# Side-chain changes in a nanobody against a PaaI family thioesterase

This site on a PaaI family thioesterase from Pseudomonadota posed a mixed chemical problem: a binder had to cover nonpolar side chains on strands and loops while satisfying the charges and backbone groups between them. All structures and binding outcomes below were predicted computationally, not measured.

Target sequence: MEYRAPDLTEQENFFGIEVPFMRLIGLRPCRIGSDECVTFLPIRHDLINSQGNMHGGTLLSVLDFTMSAAARSHEPYCFSVATINLNTQFLEYARKDITIVGKCIKRGKSISFCEGAVKTEGGRIIATATGVFKLFALPKSGV

Starting nanobody: DVQLQASGGGSVQAGGSLRLSCVASQNIEHIYRMGWYRQVPGSQRERVALIEFRRTKYAGSVEGRFTISRDNAKNSIYLQMNNLKPEDSAVYYCRAAYGGGYWGQGTQVTVSS

Computed backbone of the complex, before any changes:
């Protein structure tokens, strides 16, 4: 069996999977491979907290996705990922577009250890994270 | 930011072929999505072909006639266009999907009947 390319209509996938919550947030997949993943998030009003800063929940969500994508970066179409643990340090407020970098530090048979960071334009670090992820091999079709 | 330069356009008779090239300013190996778009004056840009990681996708109007490919060593993607039709006449653009939505200069393709 083989994967079929989706239609060229305006449907974003997220490194080979459909993730409605990332679509709602507006996350953009940028780079994936060699145990790394990079995503980008334009700031929007719906993503801020009451103080006008990027919501901590938004930061957690995009770190979770980007690090989990790094965990499957060797074969993005072949795995789904479940988060076991995610620990985040919120270091700075963000009021601008952000870039998220995830890195798989160690990949075992089914458990991967990743690090992540959120940066603003110019490289200022907004948040850092560590996480543990479980990979599940996907069948070639029907999942 | 990745800057892209499209080239290889020109004039050709219907049924002919052209190969478009798009050279990137930096390494494309890990860019998730790259593609070709086209625009006829007065219309919105239309997606023609995409390459996502190792998969290709095509607009229905070009499927079977156009082939997108990637050469990471040359930091380039290509669009091989065969059996060209007058309705393929447009300015063709290439794009990498990342933050900012940068468009390179287009290359004109003109197909005479």
């Amino acid at each position: 069996m083989e994967y079929r390319a989706p239609d060229l209509t305006e449907q974003e996938n997220f490194f080979g999977i459909e993730v409605p919550f990332m679509r709602l947030i507006g996350l953009r997949p940028c780079r994936i491979g060699s145990d790394e993943c990079v995503t980008f998030l334009p700031i929007r009003h719906d993503l801020i907290n009451s103080q006008g800063n990027m919501h901590g929940g938004t930061l957690l969500s995009v770190l979770d996705f980007t690090m989990s994508a790094a965990a499957r970066s060797h074969e993005p179409y072949c795995f789904s990922v479940a988060t076991i643990n995610l620990n985040t340090q919120f270091l700075e407020y963000a009021r601008k577009d952000i870039t998220i970098v995830g890195k798989c530090i160690k990949r075992g048979k089914s458990i991967s250890f990743c690090e992540g960071a959120v940066k603003t334009e110019g490289g200022r670090i907004i948040a850092t994270a560590t996480g543990v992820f479980k990979l599940f091999a996907l069948p070639k079709s029907g999942v | 930011d990745v800057q892209l330069q499209a080239s290889g356009g020109g004039s050709v008779q219907a049924g002919g072929s052209l190969r478009l090239s798009c050279v990137a300013s930096q390494n494309i190996e890990h860019i998730y999505r790259m593609g070709w778009y086209r625009q006829v004056p007065g219309s919105q840009r239309e997606r023609v072909a995409l390459i996502e990681f190792r998969r290709t996708k095509y607009a229905g109007s070009v499927e079977g006639r156009f082939t997108i490919s990637r050469d990471n060593a040359k930091n380039s993607i290509y669009l091989q266009m065969n059996n060209l039709k007058p309705e393929d006449s447009a300015v063709y653009y290439c794009r990498a999907a990342y933050g900012g939505g940068y468009w390179g200069q287009g290359t004109q393709v003109t197909v005479s009947s």

Numbering ran sequentially along each chain, without an antibody scheme. Initially, binder His30 and Tyr32 in CDR1 paired with the backbone of target Ile32 and Cys30, while CDR2 met target Pro76 and Tyr77. Each step was compared with the baseline, the best design up to that point.

## Step 1: A97N, Y98L, G100Y

With A97N, Y98L and G100Y in CDR3, the modelled interface improved greatly. Where glycine had hardly reached, binder Tyr100 covered target Phe40 and hydrogen-bonded to target Asp97, suiting a ring tipped with a hydroxyl. In the shifted pose, binder position 98 exchanged target Cys30 for Arg31, and the binder's Gly99 backbone bonded to target Arg28. Binder Asn97 remained marginal. The mutations shared the credit and entered the baseline.

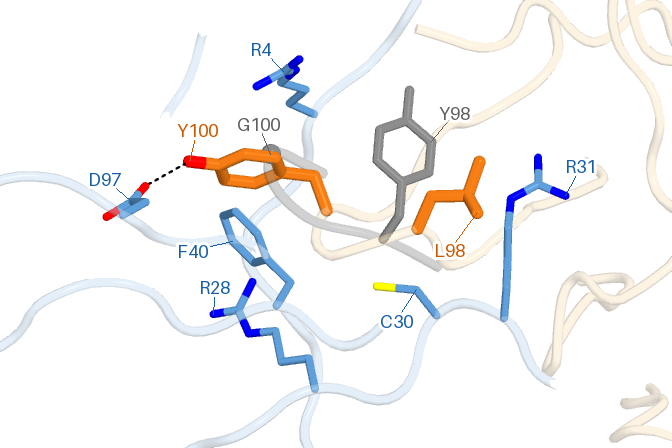
Y98L and G100Y near target Arg31, Phe40 and Asp97, with old side chains gray, new ones orange and target residues blue. Throughout, dashed lines are the polar contacts of just the one model drawn; the text goes by what most predictions agree on, which may be fewer bonds.

## Step 2: R33K, R55A

The modelled interface deteriorated after R33K and R55A, and neither was kept. Binder Lys33 preserved arginine's salt bridge to target Glu12, but Ala55 in CDR2 no longer reached target Tyr77, a plausible source of the loss.

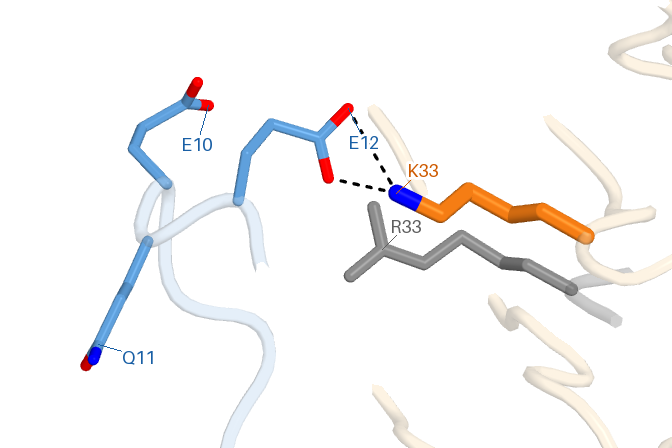
R33K beside target Glu10, Gln11 and Glu12.

## Step 3: R33H, G101W

R33H and G101W made the modelled interface deteriorate sharply and were discarded. The binder could not be placed reliably. Histidine, shorter and mostly neutral, may have forfeited the salt bridge to target Glu12, while tryptophan added bulk at a previously noncontacting CDR3 position.

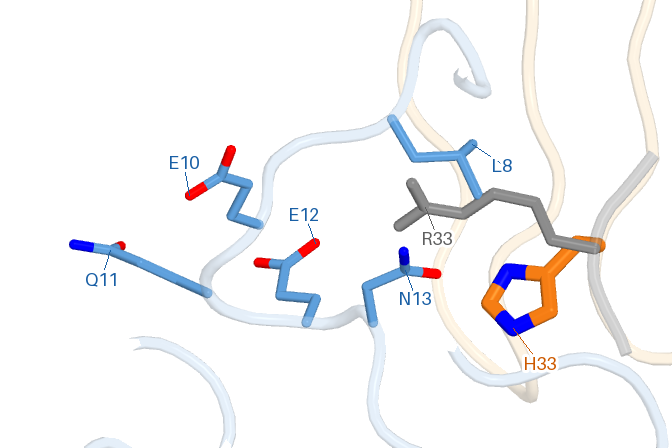
R33H near target Glu12 and Asn13.

## Step 4: N27F, G99S, Y100F

A large deterioration of the modelled interface followed N27F, G99S and Y100F, leaving the baseline unchanged. No dependable pose showed whether the backbone bonds from binder positions 27 and 99 survived. Phenylalanine lacked the hydroxyl that had bonded to target Asp97, one possible cause.

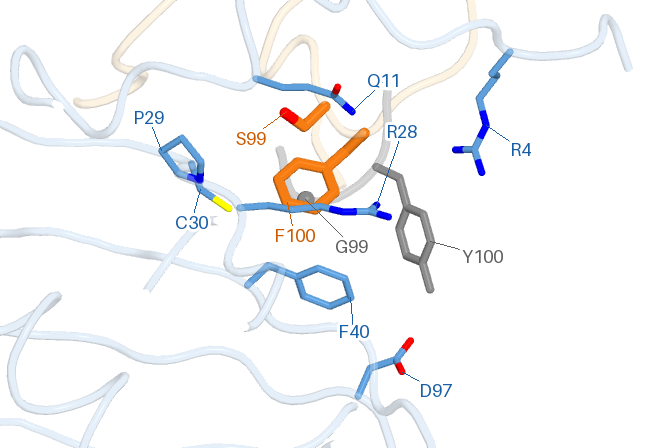
Y100F and G99S near target Arg28, Phe40 and Asp97.

## Step 5: L50I, F53L

With L50I and F53L in CDR2, the modelled interface improved, and both were retained. Binder Leu53 kept phenylalanine's contacts with target Pro76 and Tyr77 and added target Ile32, suggesting a better fit to this nonpolar patch. Binder position 50 made no lasting contact before or after, and binder Asn27 lost its backbone bond to target Arg31.

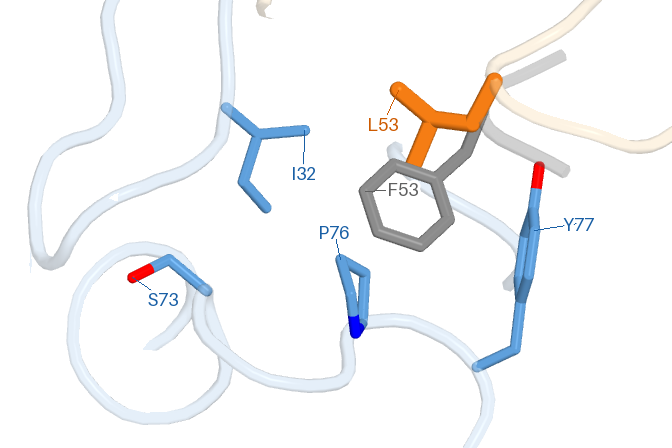
F53L beside target Ile32, Pro76 and Tyr77.

## Step 6: Y32E, R95D, G99A

The modelled interface deteriorated severely under Y32E, R95D and G99A, which were dropped. No trustworthy pose emerged. Binder Tyr32 had rested against target Phe15 and Pro29 and bonded to target Asn13 and Gly16, a dual role that glutamate probably could not fill. Binder Arg95 had lacked stable contact, and Gly99 had bonded through its backbone.

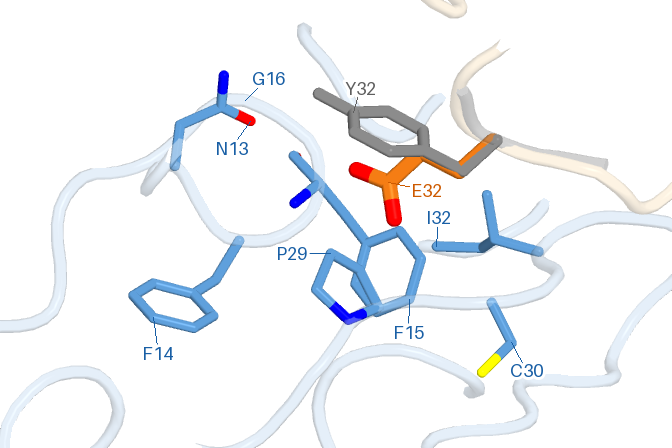
Y32E, overlaid on the earlier design's pose, near target Asn13, Phe15 and Gly16.

## Step 7: E52W, L53I

After E52W and L53I, the modelled interface deteriorated markedly, so the baseline stood. Binder Glu52 had hydrogen-bonded to target Asn13 and, through its backbone, Tyr77; tryptophan only grazed target Glu12. Binder Ile53 kept target Tyr77 but lost Ile32 and Pro76. Either mutation could have driven the accompanying shift in pose.

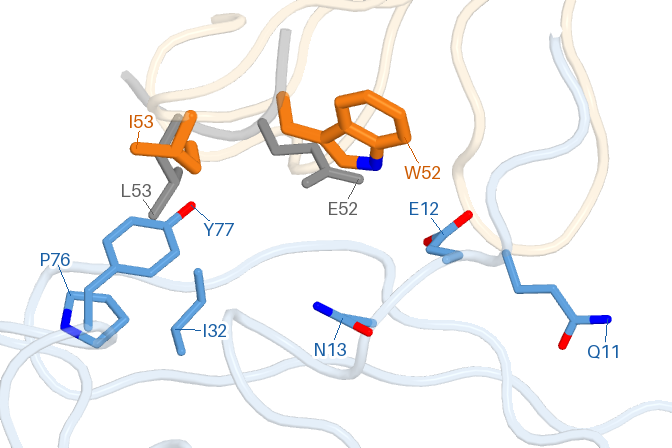
L53I and E52W near target Asn13, Ile32 and Tyr77.

## Step 8: L53M, R95K, G99Y

Combining L53M, R95K and G99Y caused the modelled interface to deteriorate, and none was adopted. Binder Lys95 gained a salt bridge to target Glu10, and binder Tyr99 kept its backbone bond while reaching target Cys30, Phe40 and Thr99. Binder Met53 lost target Tyr77, but overall the contacts did not explain the decline.

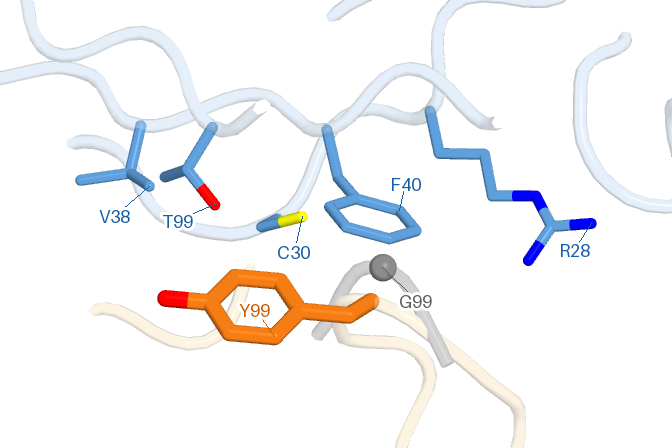
G99Y among target Arg28, Cys30, Phe40 and Thr99.

## Step 9: R33M, L53F, G99P

The modelled interface deteriorated greatly with R33M, L53F and G99P, which were set aside. Binder Pro99 touched target Cys30 and Phe40 but lost the backbone bond to target Arg28, perhaps because its ring constrained the loop. The pose moved, binder Phe53 gave up target Ile32, and binder Met33, like arginine in this baseline, made only glancing contact.

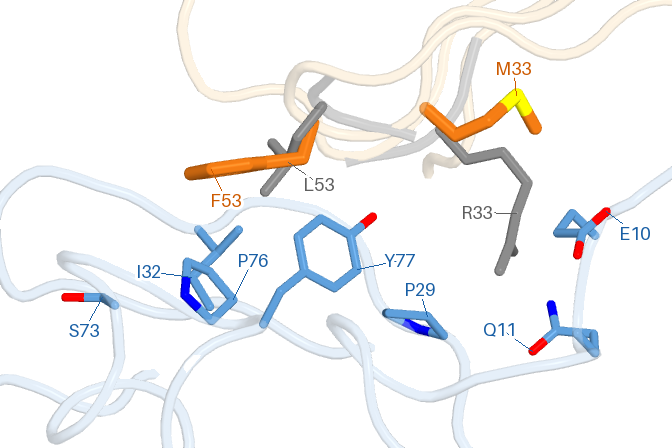
L53F and R33M near target Glu10, Ile32, Pro76 and Tyr77.

## Step 10: Q26R, R33V, R95M

Q26R, R33V and R95M brought a steep deterioration of the modelled interface and were not kept. The binder shifted, and none of the new residues engaged the target steadily. Binder Gln26 had hydrogen-bonded to target Arg31, which may have repelled the incoming arginine.

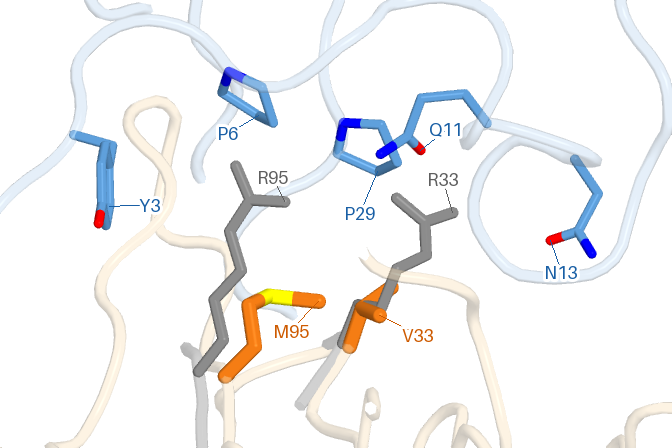
R33V and R95M near target Gln11, Asn13 and Pro29.

## Step 11: H30G, R33A

With H30G and R33A, the modelled interface deteriorated substantially, and the baseline held. Binder Gly30 retained backbone pairing with target Ile32 but lost histidine's packing along target Ile32, Gly33 and Ser34 and its bond to that serine. Binder Ala33 met target Leu8 in an altered pose. Backbone pairing alone may have been insufficient to hold CDR1.

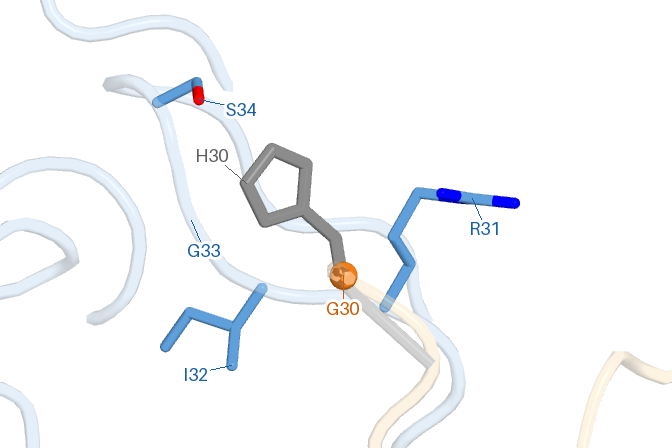
H30G beside target Ile32, Gly33 and Ser34.

## Step 12: I31Q, Y100L

The modelled interface deteriorated strongly after I31Q and Y100L, and both were abandoned. Binder position 31 remained peripheral, whereas binder Leu100 traded target Phe40 and Asp97 for Arg28. The pose changed and binder Gly99 lost its backbone bond, consistent with tyrosine having anchored CDR3.

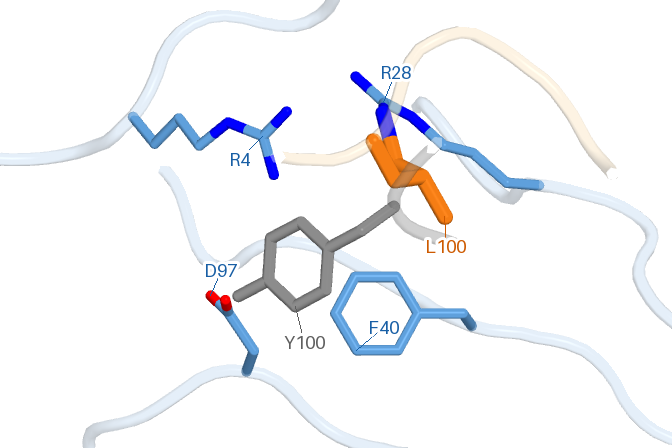
Y100L near target Arg28, Phe40 and Asp97.

## Step 13: H30T, G99A

H30T and G99A improved the modelled interface and joined the baseline. Binder Thr30 gave up target Ser34 but kept the backbone pairing, adding packing and a hydrogen bond with target Arg31, to which binder Asn27 also bonded again. Binder Ala99 preserved the bond to target Arg28 and set its methyl against target Phe40. Either mutation may have supplied the gain.

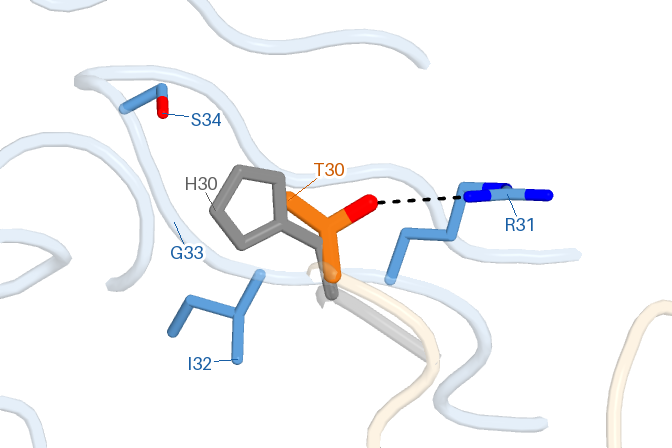
H30T beside target Arg31, Ile32 and Gly33.

## Step 14: R95K, A99V

Following R95K and A99V, the modelled interface deteriorated, and neither was carried forward. Binder position 95 stayed disengaged. Binder Val99 still met target Phe40 but lost the bond to target Arg28, and binder Tyr100 left that phenylalanine as the pose shifted. Branching close to the backbone may have crowded the loop.

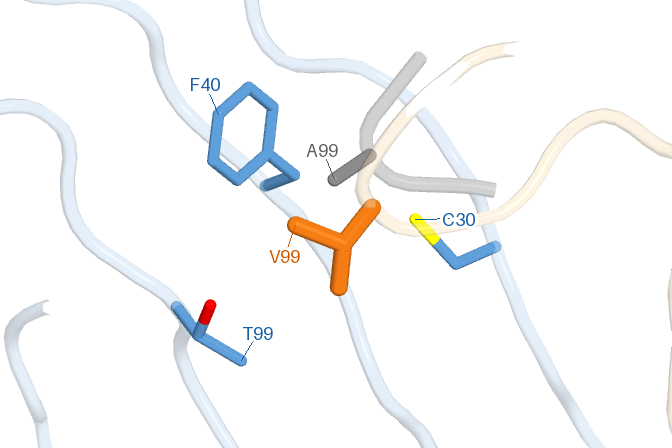
A99V near target Cys30, Phe40 and Thr99.

## Step 15: Y32N, Y100F

Y32N and Y100F led to a severe deterioration of the modelled interface and were rejected. The binder's placement was uncertain. Asparagine was probably too short to bridge target Asn13, Phe15 and Gly16 as tyrosine had, and phenylalanine again lacked a hydroxyl for target Asp97.

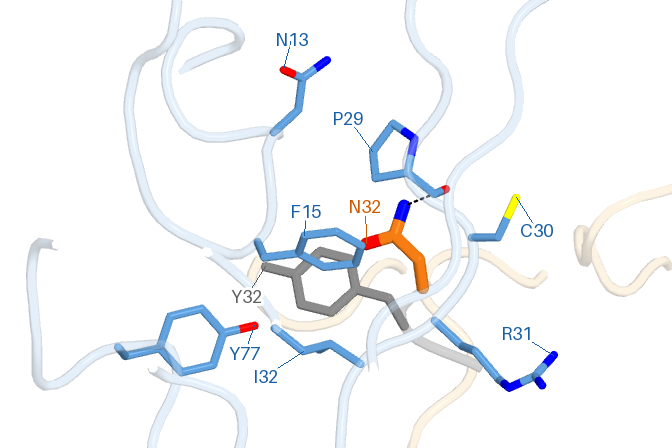
Y32N near target Asn13, Phe15 and Cys30.

## Step 16: Y32V, L98I

The modelled interface deteriorated sharply with Y32V and L98I, so the baseline remained. No credible pose was obtained. Valine offered neither the ring nor the hydroxyl of binder Tyr32, although isoleucine may also have disturbed the contact between binder Leu98 and target Cys30.

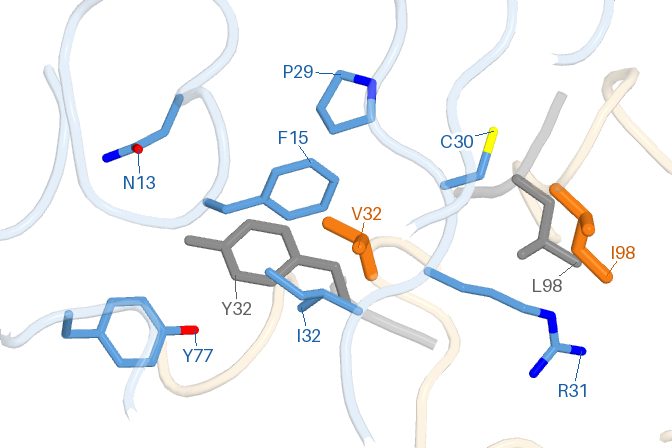
Y32V and L98I near target Asn13, Phe15 and Cys30.

## The resulting design

The best design came from step 13 and carried H30T, L50I, F53L, A97N, Y98L, G99A and G100Y. Its interface was confidently modelled and greatly improved over the start.

Final sequence: DVQLQASGGGSVQAGGSLRLSCVASQNIETIYRMGWYRQVPGSQRERVAIIELRRTKYAGSVEGRFTISRDNAKNSIYLQMNNLKPEDSAVYYCRANLAYGYWGQGTQVTVSS

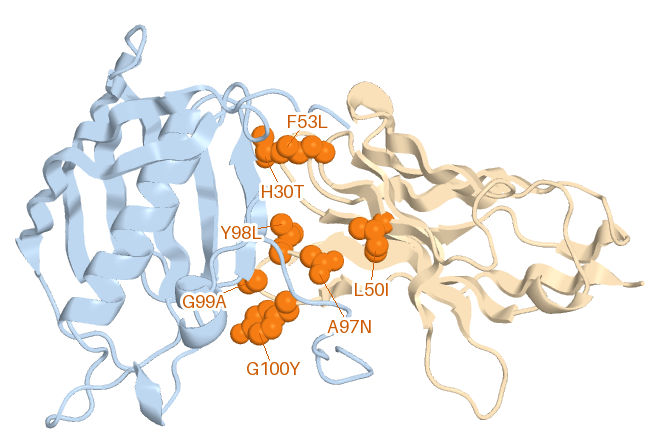
The final complex, with the target pale blue, the binder pale orange and side chains differing from the start as orange spheres.

## What the target favored

The predictions favored CDR1 backbone pairing with target Cys30 and Ile32, supported by tyrosines combining packing with hydrogen bonding: binder Tyr32 at target Asn13, Phe15 and Gly16, and binder Tyr100 at target Phe40 and Asp97. They also favored neutral polar residues, binder Gln26 and Thr30, at target Arg31; binder Leu53 against target Ile32 and Pro76; and a small binder Ala99 that touched target Phe40 while bonding to Arg28. Binder Arg33 and Glu52 complemented target Glu12 and Asn13, while binder Arg55 and Leu98 covered target Tyr77 and Cys30, respectively.

Designs fared worse when they replaced either tyrosine or Arg33 in the binder, stripped its position 30 to glycine, placed tryptophan at 52, or exceeded alanine's size at 99. Because every step combined mutations, these preferences remained inferences about individual positions.